Side-chain swaps in a minibinder for an L,D-transpeptidase domain

The starting design is a 68-residue minibinder that lays one strand along the target's C-terminal strand, rests a helix beside it, and reaches the target's N-terminal stretch with a loop and a second strand. The target is an L,D-TPase catalytic domain-containing protein from a marine sediment metagenome. All structures and binding outcomes here are computed, with none tested by experiment.

Target: MYPVSTSKYGVGNEKNSMKTPLGTHFIAEKIGDGAKIGTIFELCENTGEIAEIYTDAKDIKEDVITTRILWLKGIVPGVNEGEGVDSYNRHIYIHGSPEEGLIGTPASNGCIRMKNKDIIELFDSISEGTLVGIHE

Starting design: QSPAERRRQRRALRRTLREALAVLRELGPESLYGRKVLQVLLVENARPSPDNPLEIVEATEEEIRAVQ

Co-folded model of the target and the binder:
Amino acid sequence: MYPVSTSKYGVGNEKNSMKTPLGTHFIAEKIGDGAKIGTIFELCENTGEIAEIYTDAKDIKEDVITTRILWLKGIVPGVNEGEGVDSYNRHIYIHGSPEEGLIGTPASNGCIRMKNKDIIELFDSISEGTLVGIHE
Amino acid sequence: QSPAERRRQRRALRRTLREALAVLRELGPESLYGRKVLQVLLVENARPSPDNPLEIVEATEEEIRAVQ
């Protein structure tokens, strides 16, 4: 069991809603295998930079993706798969965050944030194709 | 984990498995099964709450059969 942060705007499947999508997904792509803890990713690419990790409850206001990315793909047509509601095309990830002190409270703009050590452990224990159920 | 939390977890698991099986019948059986159905990630209560965890949950063979 891992504490996570979902969207501060709540749940919703629509493109541009900034909400965390509901329903059944799977892990379509695992990105960042072997990267150092705190490695910053931009556009799903390893930048080579290492983020400072904050363990207190500070909001640094940047949406920084660190360490690992698990890219979600929805499987439910018209809910989280398809035009206007597609979690994959919305770039909904499970990923690490430098704002570890906020993990467990809603802080994202749709993605699911994890502590950097936790996302490594999760990433190493699952495969592409693993089912992901997101429920309220 | 309380008994109520476990019941909620198992309902969420069954819902996830049912949705996956519905798609399987349209896409072919091999596309979703294999080892992946035995481990399911659950993100429950995707609202602002300290009880908003991500869980690795293993489906039993009985649970997989029960949703077919």

Binder Leu41 and Val43 pair through their backbones with target Leu131, Gly133 and His135, while binder Thr16 and Glu19 hydrogen-bond to target His135 and Thr24, respectively. Each candidate makes swaps in the current lead, the best binder so far.

Hypothetically, would V43H with N45Q make binding worse or better?

Prediction: Far worse. Binder Val43 sits against target Ile112 and Ile134, and binder Asn45 shares a backbone hydrogen bond with target His135. The candidate cannot be placed reliably, perhaps because polar histidine suits those isoleucines poorly.

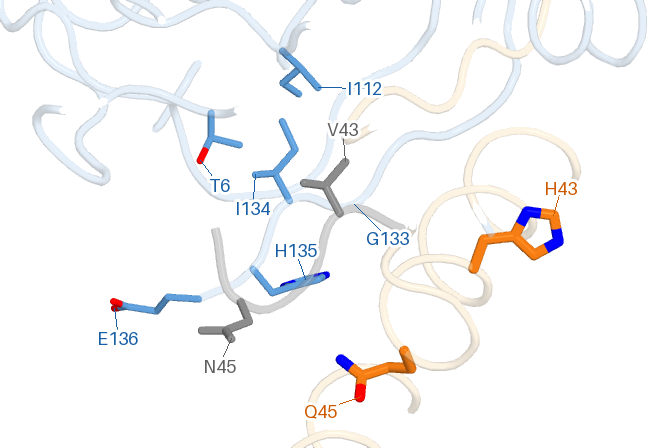
V43H and N45Q overlaid on the earlier pose near target Ile112, Ile134 and His135, with old side chains gray, new ones orange and target residues blue. Only one of the repeated predictions is pictured each time, with dashes for its possible hydrogen bonds; the text goes by what most predictions agree on, which may be fewer bonds.

Is R15K with E19L and L42I a gain or a loss for binding?

Prediction: Seemingly a wash, so the starting design stays. The helix swaps remove hydrogen bonds to target His135 and Thr24, which suggests these are dispensable. Binder position 42 only grazes the target either way.

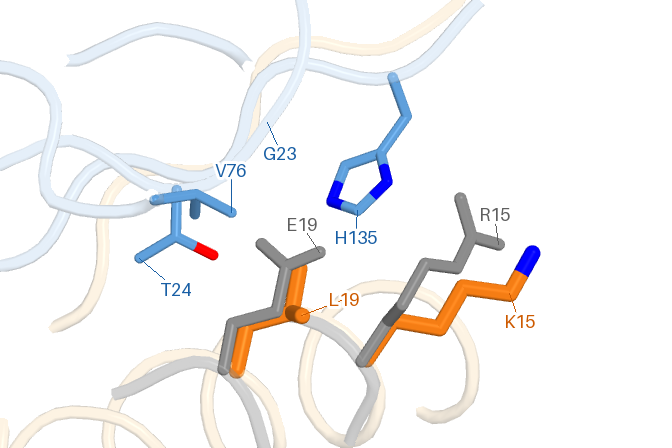
E19L and R15K near target Thr24, Val76 and His135.

Is the V37R candidate expected to retain less affinity than the current lead?

Prediction: No, it holds more and becomes the lead. Binder Val37 brushes target Leu131, whereas arginine finds no lasting partner. Binder Asn45 gains contacts with target Thr6 and Val11, but binder Arg47 loses its salt bridge to target Glu136. The contacts do not clearly explain the gain.

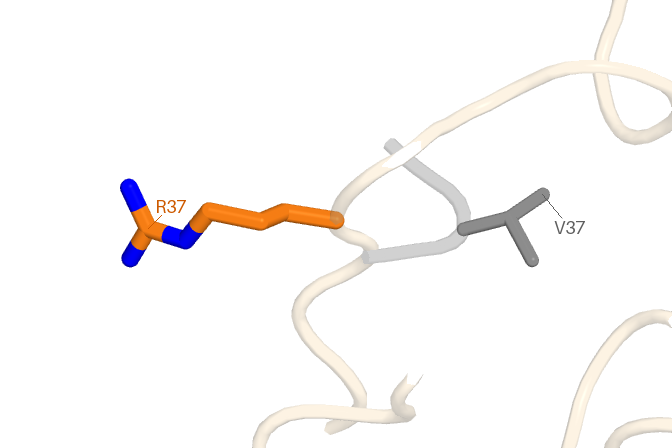
V37R, with the old binder laid onto the new pose.

Would T16V with V40K weaken or strengthen binding?

Prediction: Weaken it greatly, leaving no dependable pose. Valine cannot make binder Thr16's hydrogen bond to target His135, and lysine puts a charge where binder Val40 meets the hydrophobic target Leu131. Either could contribute.

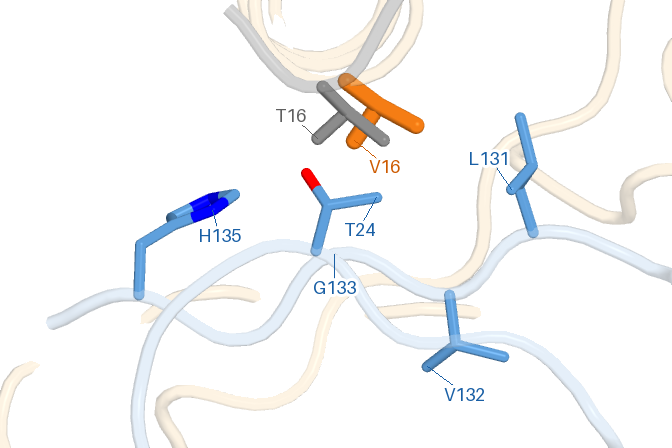
T16V near target Thr24, Leu131 and His135.

Would you call V43R with P50A and L54I a gain or a loss?

Prediction: Seemingly a large loss, with no trustworthy placement. In the lead, binder Pro50 skims target Gly104 and binder Leu54 lies against target Val4 and Leu122. The likeliest culprit is Arg43, which brings a bulky, charged binder side chain to the target's isoleucine pair.

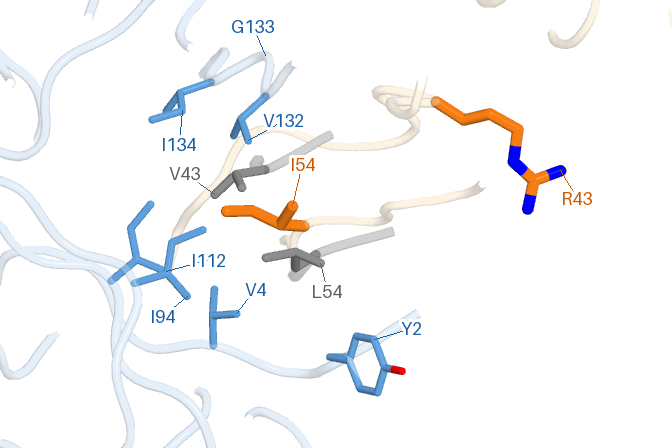
L54I and V43R near target Val4, Ile112 and Ile134.

Does E19N with L54I and I56Y leave less predicted affinity?

Prediction: Yes, it retains less. Binder Asn19 still bonds to target Thr24 but, shorter than glutamate, misses that residue's backbone and target Val76. Binder Ile54 and Tyr56 both leave target Leu122, touching target Met114 and Ile126, respectively. The new contacts apparently do not repay the lost ones.

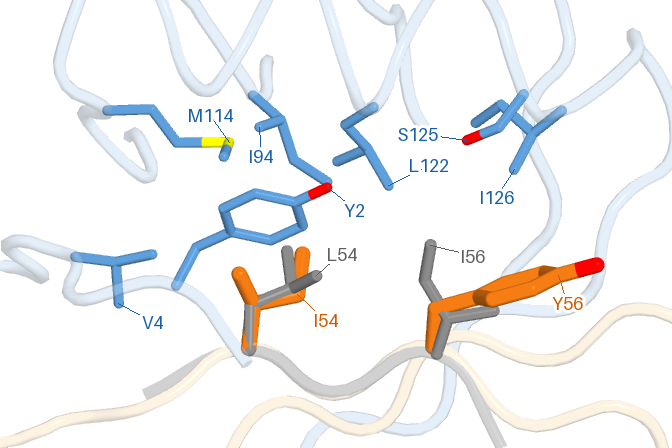
L54I and I56Y near target Met114, Leu122 and Ile126.

Hypothetically, would E44I, P48Y and E58L make binding worse or better?

Prediction: Far better, and all three carry forward. Binder Pro48 hardly reaches target Gly104, but Tyr48's broad ring rests on target Thr105 and Pro106. Binder Leu58 finds a hydrophobic partner in target Ile126 where glutamate had none, and Ile44 stays peripheral. The pose also shifts and binder Gln39 bonds to the backbones of target Ser125 and Ser127, so no one swap earns the credit.

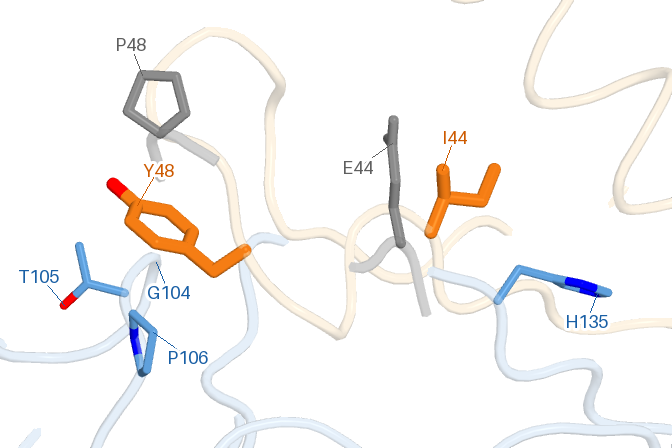
P48Y and E44I near target Thr105, Pro106 and His135, with the old binder laid onto the new pose.

Is T16V with E30D and N45V a gain or a loss, in your view?

Prediction: Seemingly a heavy loss. Binder Val16 trades the hydrogen bond to target His135 for contact with target Leu131, and binder Ala12 loses its bond to that histidine too. Binder Val45 adds packing against target Thr6, Val11 and Glu136, possibly a poor match for the two polar residues. Binder position 30 stays off the interface.

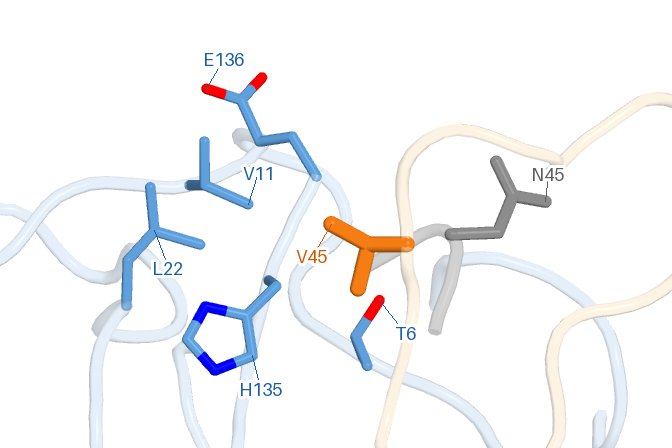
N45V near target Thr6, Val11 and Glu136.

Does the candidate with L41F, L54N and E55L retain less modeled affinity?

Prediction: Yes, it retains less. Binder Phe41 keeps leucine's partners and adds target Ile27 and Ile94. Binder Asn54 bonds to target Thr6 but gives up target Ser5, Gly104 and Thr105, while binder position 55 stays on target Met1. The ring may crowd its site, or the lost loop packing may matter more.

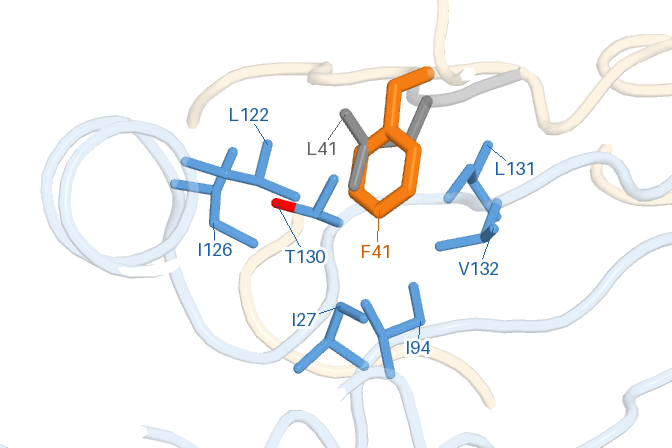
L41F among target Ile27, Ile94, Leu122 and Val132.

Would T16S alone make binding worse or better?

Prediction: Far worse. Binder Thr16 touches target Thr24 and Gly133 and bonds to target His135, whereas serine merely grazes Gly133. Binder Ala12 and Arg15 also lose contacts with that histidine. Since serine keeps the hydroxyl, threonine's methyl branch probably helps seat the helix.

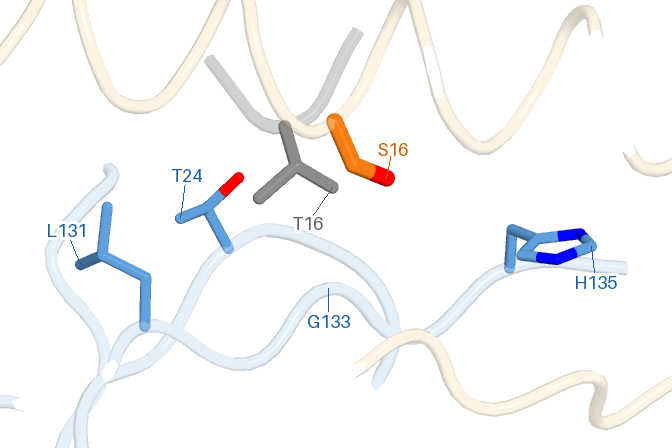
T16S near target Thr24, Gly133 and His135.

Does Q39E with Y48P amount to a gain or a loss?

Prediction: Seemingly a large loss. Binder Glu39 loses target Ile126 and the bond to target Ser125's backbone, plausibly because glutamate lacks glutamine's hydrogen-bond donor. Binder Pro48 keeps target Pro106 but no longer reaches Thr105.

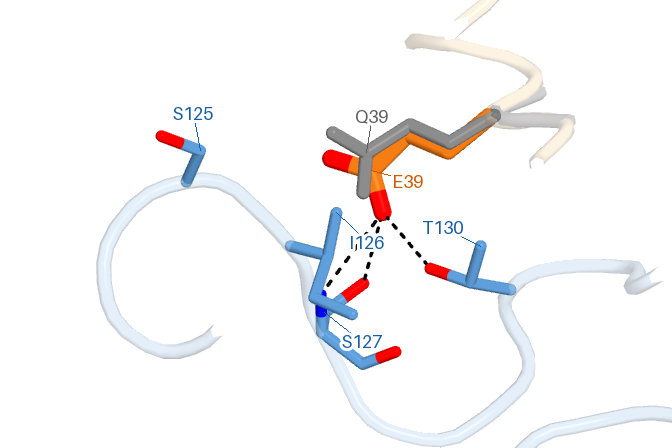
Q39E near target Ser125, Ile126, Ser127 and Thr130.

Is the candidate with L32E, K36L and L54P expected to retain less affinity?

Prediction: No, it holds more and takes the lead. Binder Lys36 has no steady partner, but Leu36 settles against the hydrophobic target Phe26 and Leu131, and binder Tyr33 and Arg35 join it on Phe26. Binder Glu32 edges toward target Lys73. Binder Pro54 covers less surface than leucine but keeps the backbone bond to target Val4. The newly engaged loop may explain the gain.

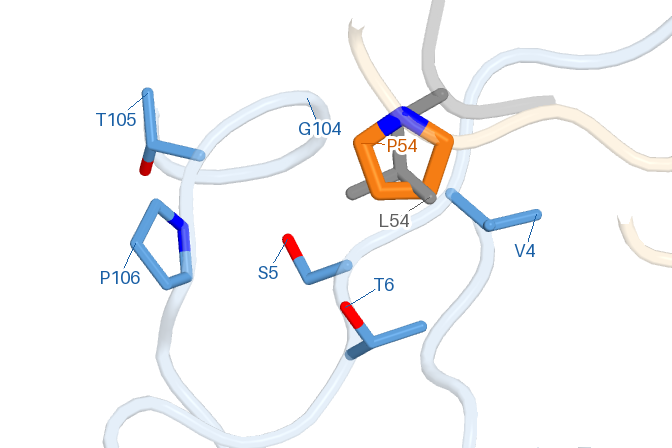
L54P near target Val4, Ser5 and Thr6.

Hypothetically, would E32D, Y33K and E55L hurt or help binding?

Prediction: Hurt it. Binder Asp32 gains a salt bridge to target Lys73 and touches target Phe26, and binder Leu55 stays on target Met1. Binder Lys33, however, forfeits tyrosine's packing against target Phe26 and Ile75, which may outweigh the new charge pair.

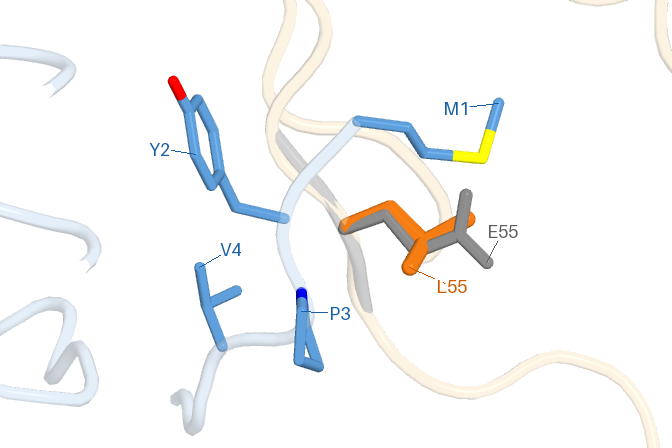
E55L near target Met1, Tyr2 and Pro3.

Would you judge L36F with A46W a gain or a loss?

Prediction: Seemingly neither, and the lead stands. Binder Phe36 adds target Ile75 to leucine's contacts, while binder Trp46 loses alanine's backbone bonds to target Thr6 and His135. The effects may cancel.

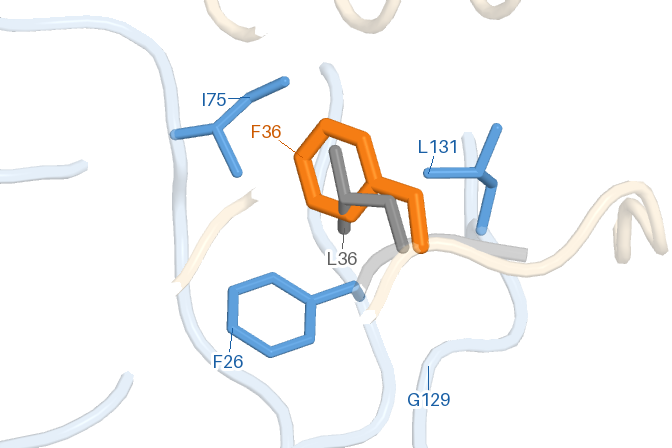
L36F near target Phe26, Ile75 and Leu131.

Does R37Y with L58A leave less computed affinity than the current lead has?

Prediction: Yes, far less. Binder Tyr37 keeps arginine's backbone bond and packing with target Gly129, while binder Ala58 loses leucine's light touch on target Ser125 and Ile126. Binder Gln39 also lets go of those two residues, and binder Arg35 leaves target Phe26, so the damage may be indirect.

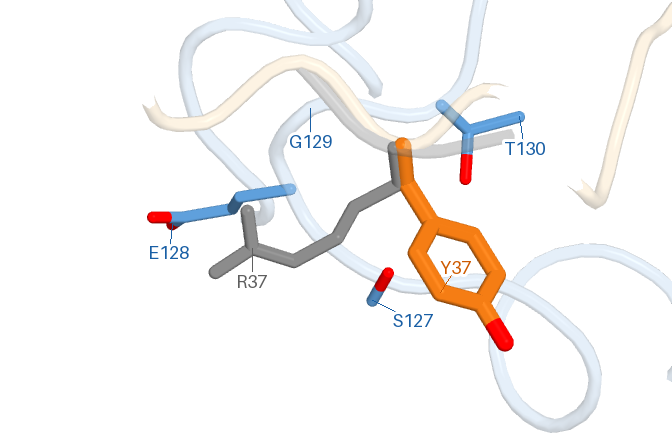
R37Y near target Glu128, Gly129 and Thr130.

Would T16V with R47E make binding worse or better?

Prediction: Better, and both swaps are kept. Binder Val16 again exchanges the bond to target His135 for packing against target Leu131, preserving the branched shape that serine lacks. Binder Glu47 stays on target Val11 but replaces a salt bridge to target Glu136 with a like-charge pairing. The contacts do not readily explain the gain, and the earlier losses involving T16V may reflect its companion swaps or a different lead.

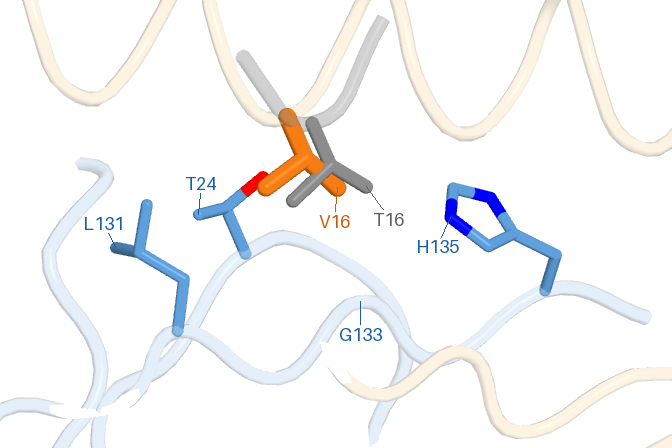
T16V near target Leu131, Gly133 and His135.

This candidate is the best overall and is predicted to bind far better than the start. It carries T16V, L32E, K36L, V37R, E44I, R47E, P48Y, L54P and E58L.

Final design: QSPAERRRQRRALRRVLREALAVLRELGPESEYGRLRLQVLLVINAEYSPDNPPEIVLATEEEIRAVQ

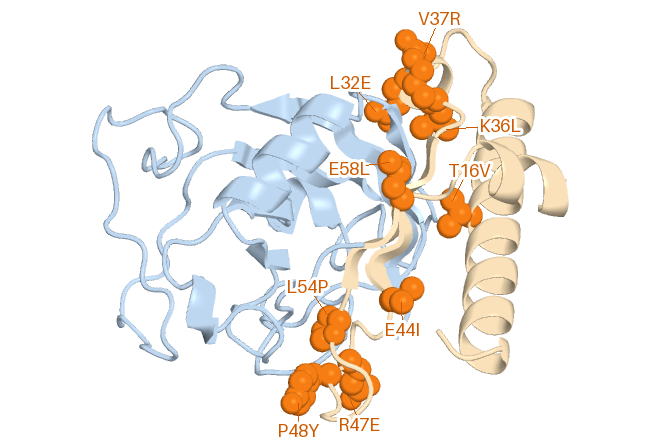
The final complex, with the target pale blue, the binder pale orange and side chains that differ from the start as orange spheres.

The predictions favor a binder strand paired with target Leu131 through His135, with an amide at binder position 39 and aliphatic side chains at 41 and 43. Around it, they favor a branched threonine or valine at binder position 16, an aromatic at 33 and a hydrophobe at 36 against target Phe26, tyrosine at 48 over target Thr105 and Pro106, isoleucine at 56 against target Leu122, and arginine at 37 with leucine at 58. They disfavor serine at binder position 16 and, on the less certain evidence of combined swaps, polar or charged residues at 40 and 43, glutamate at 39, lysine at 33 and larger rings at 41 and 56.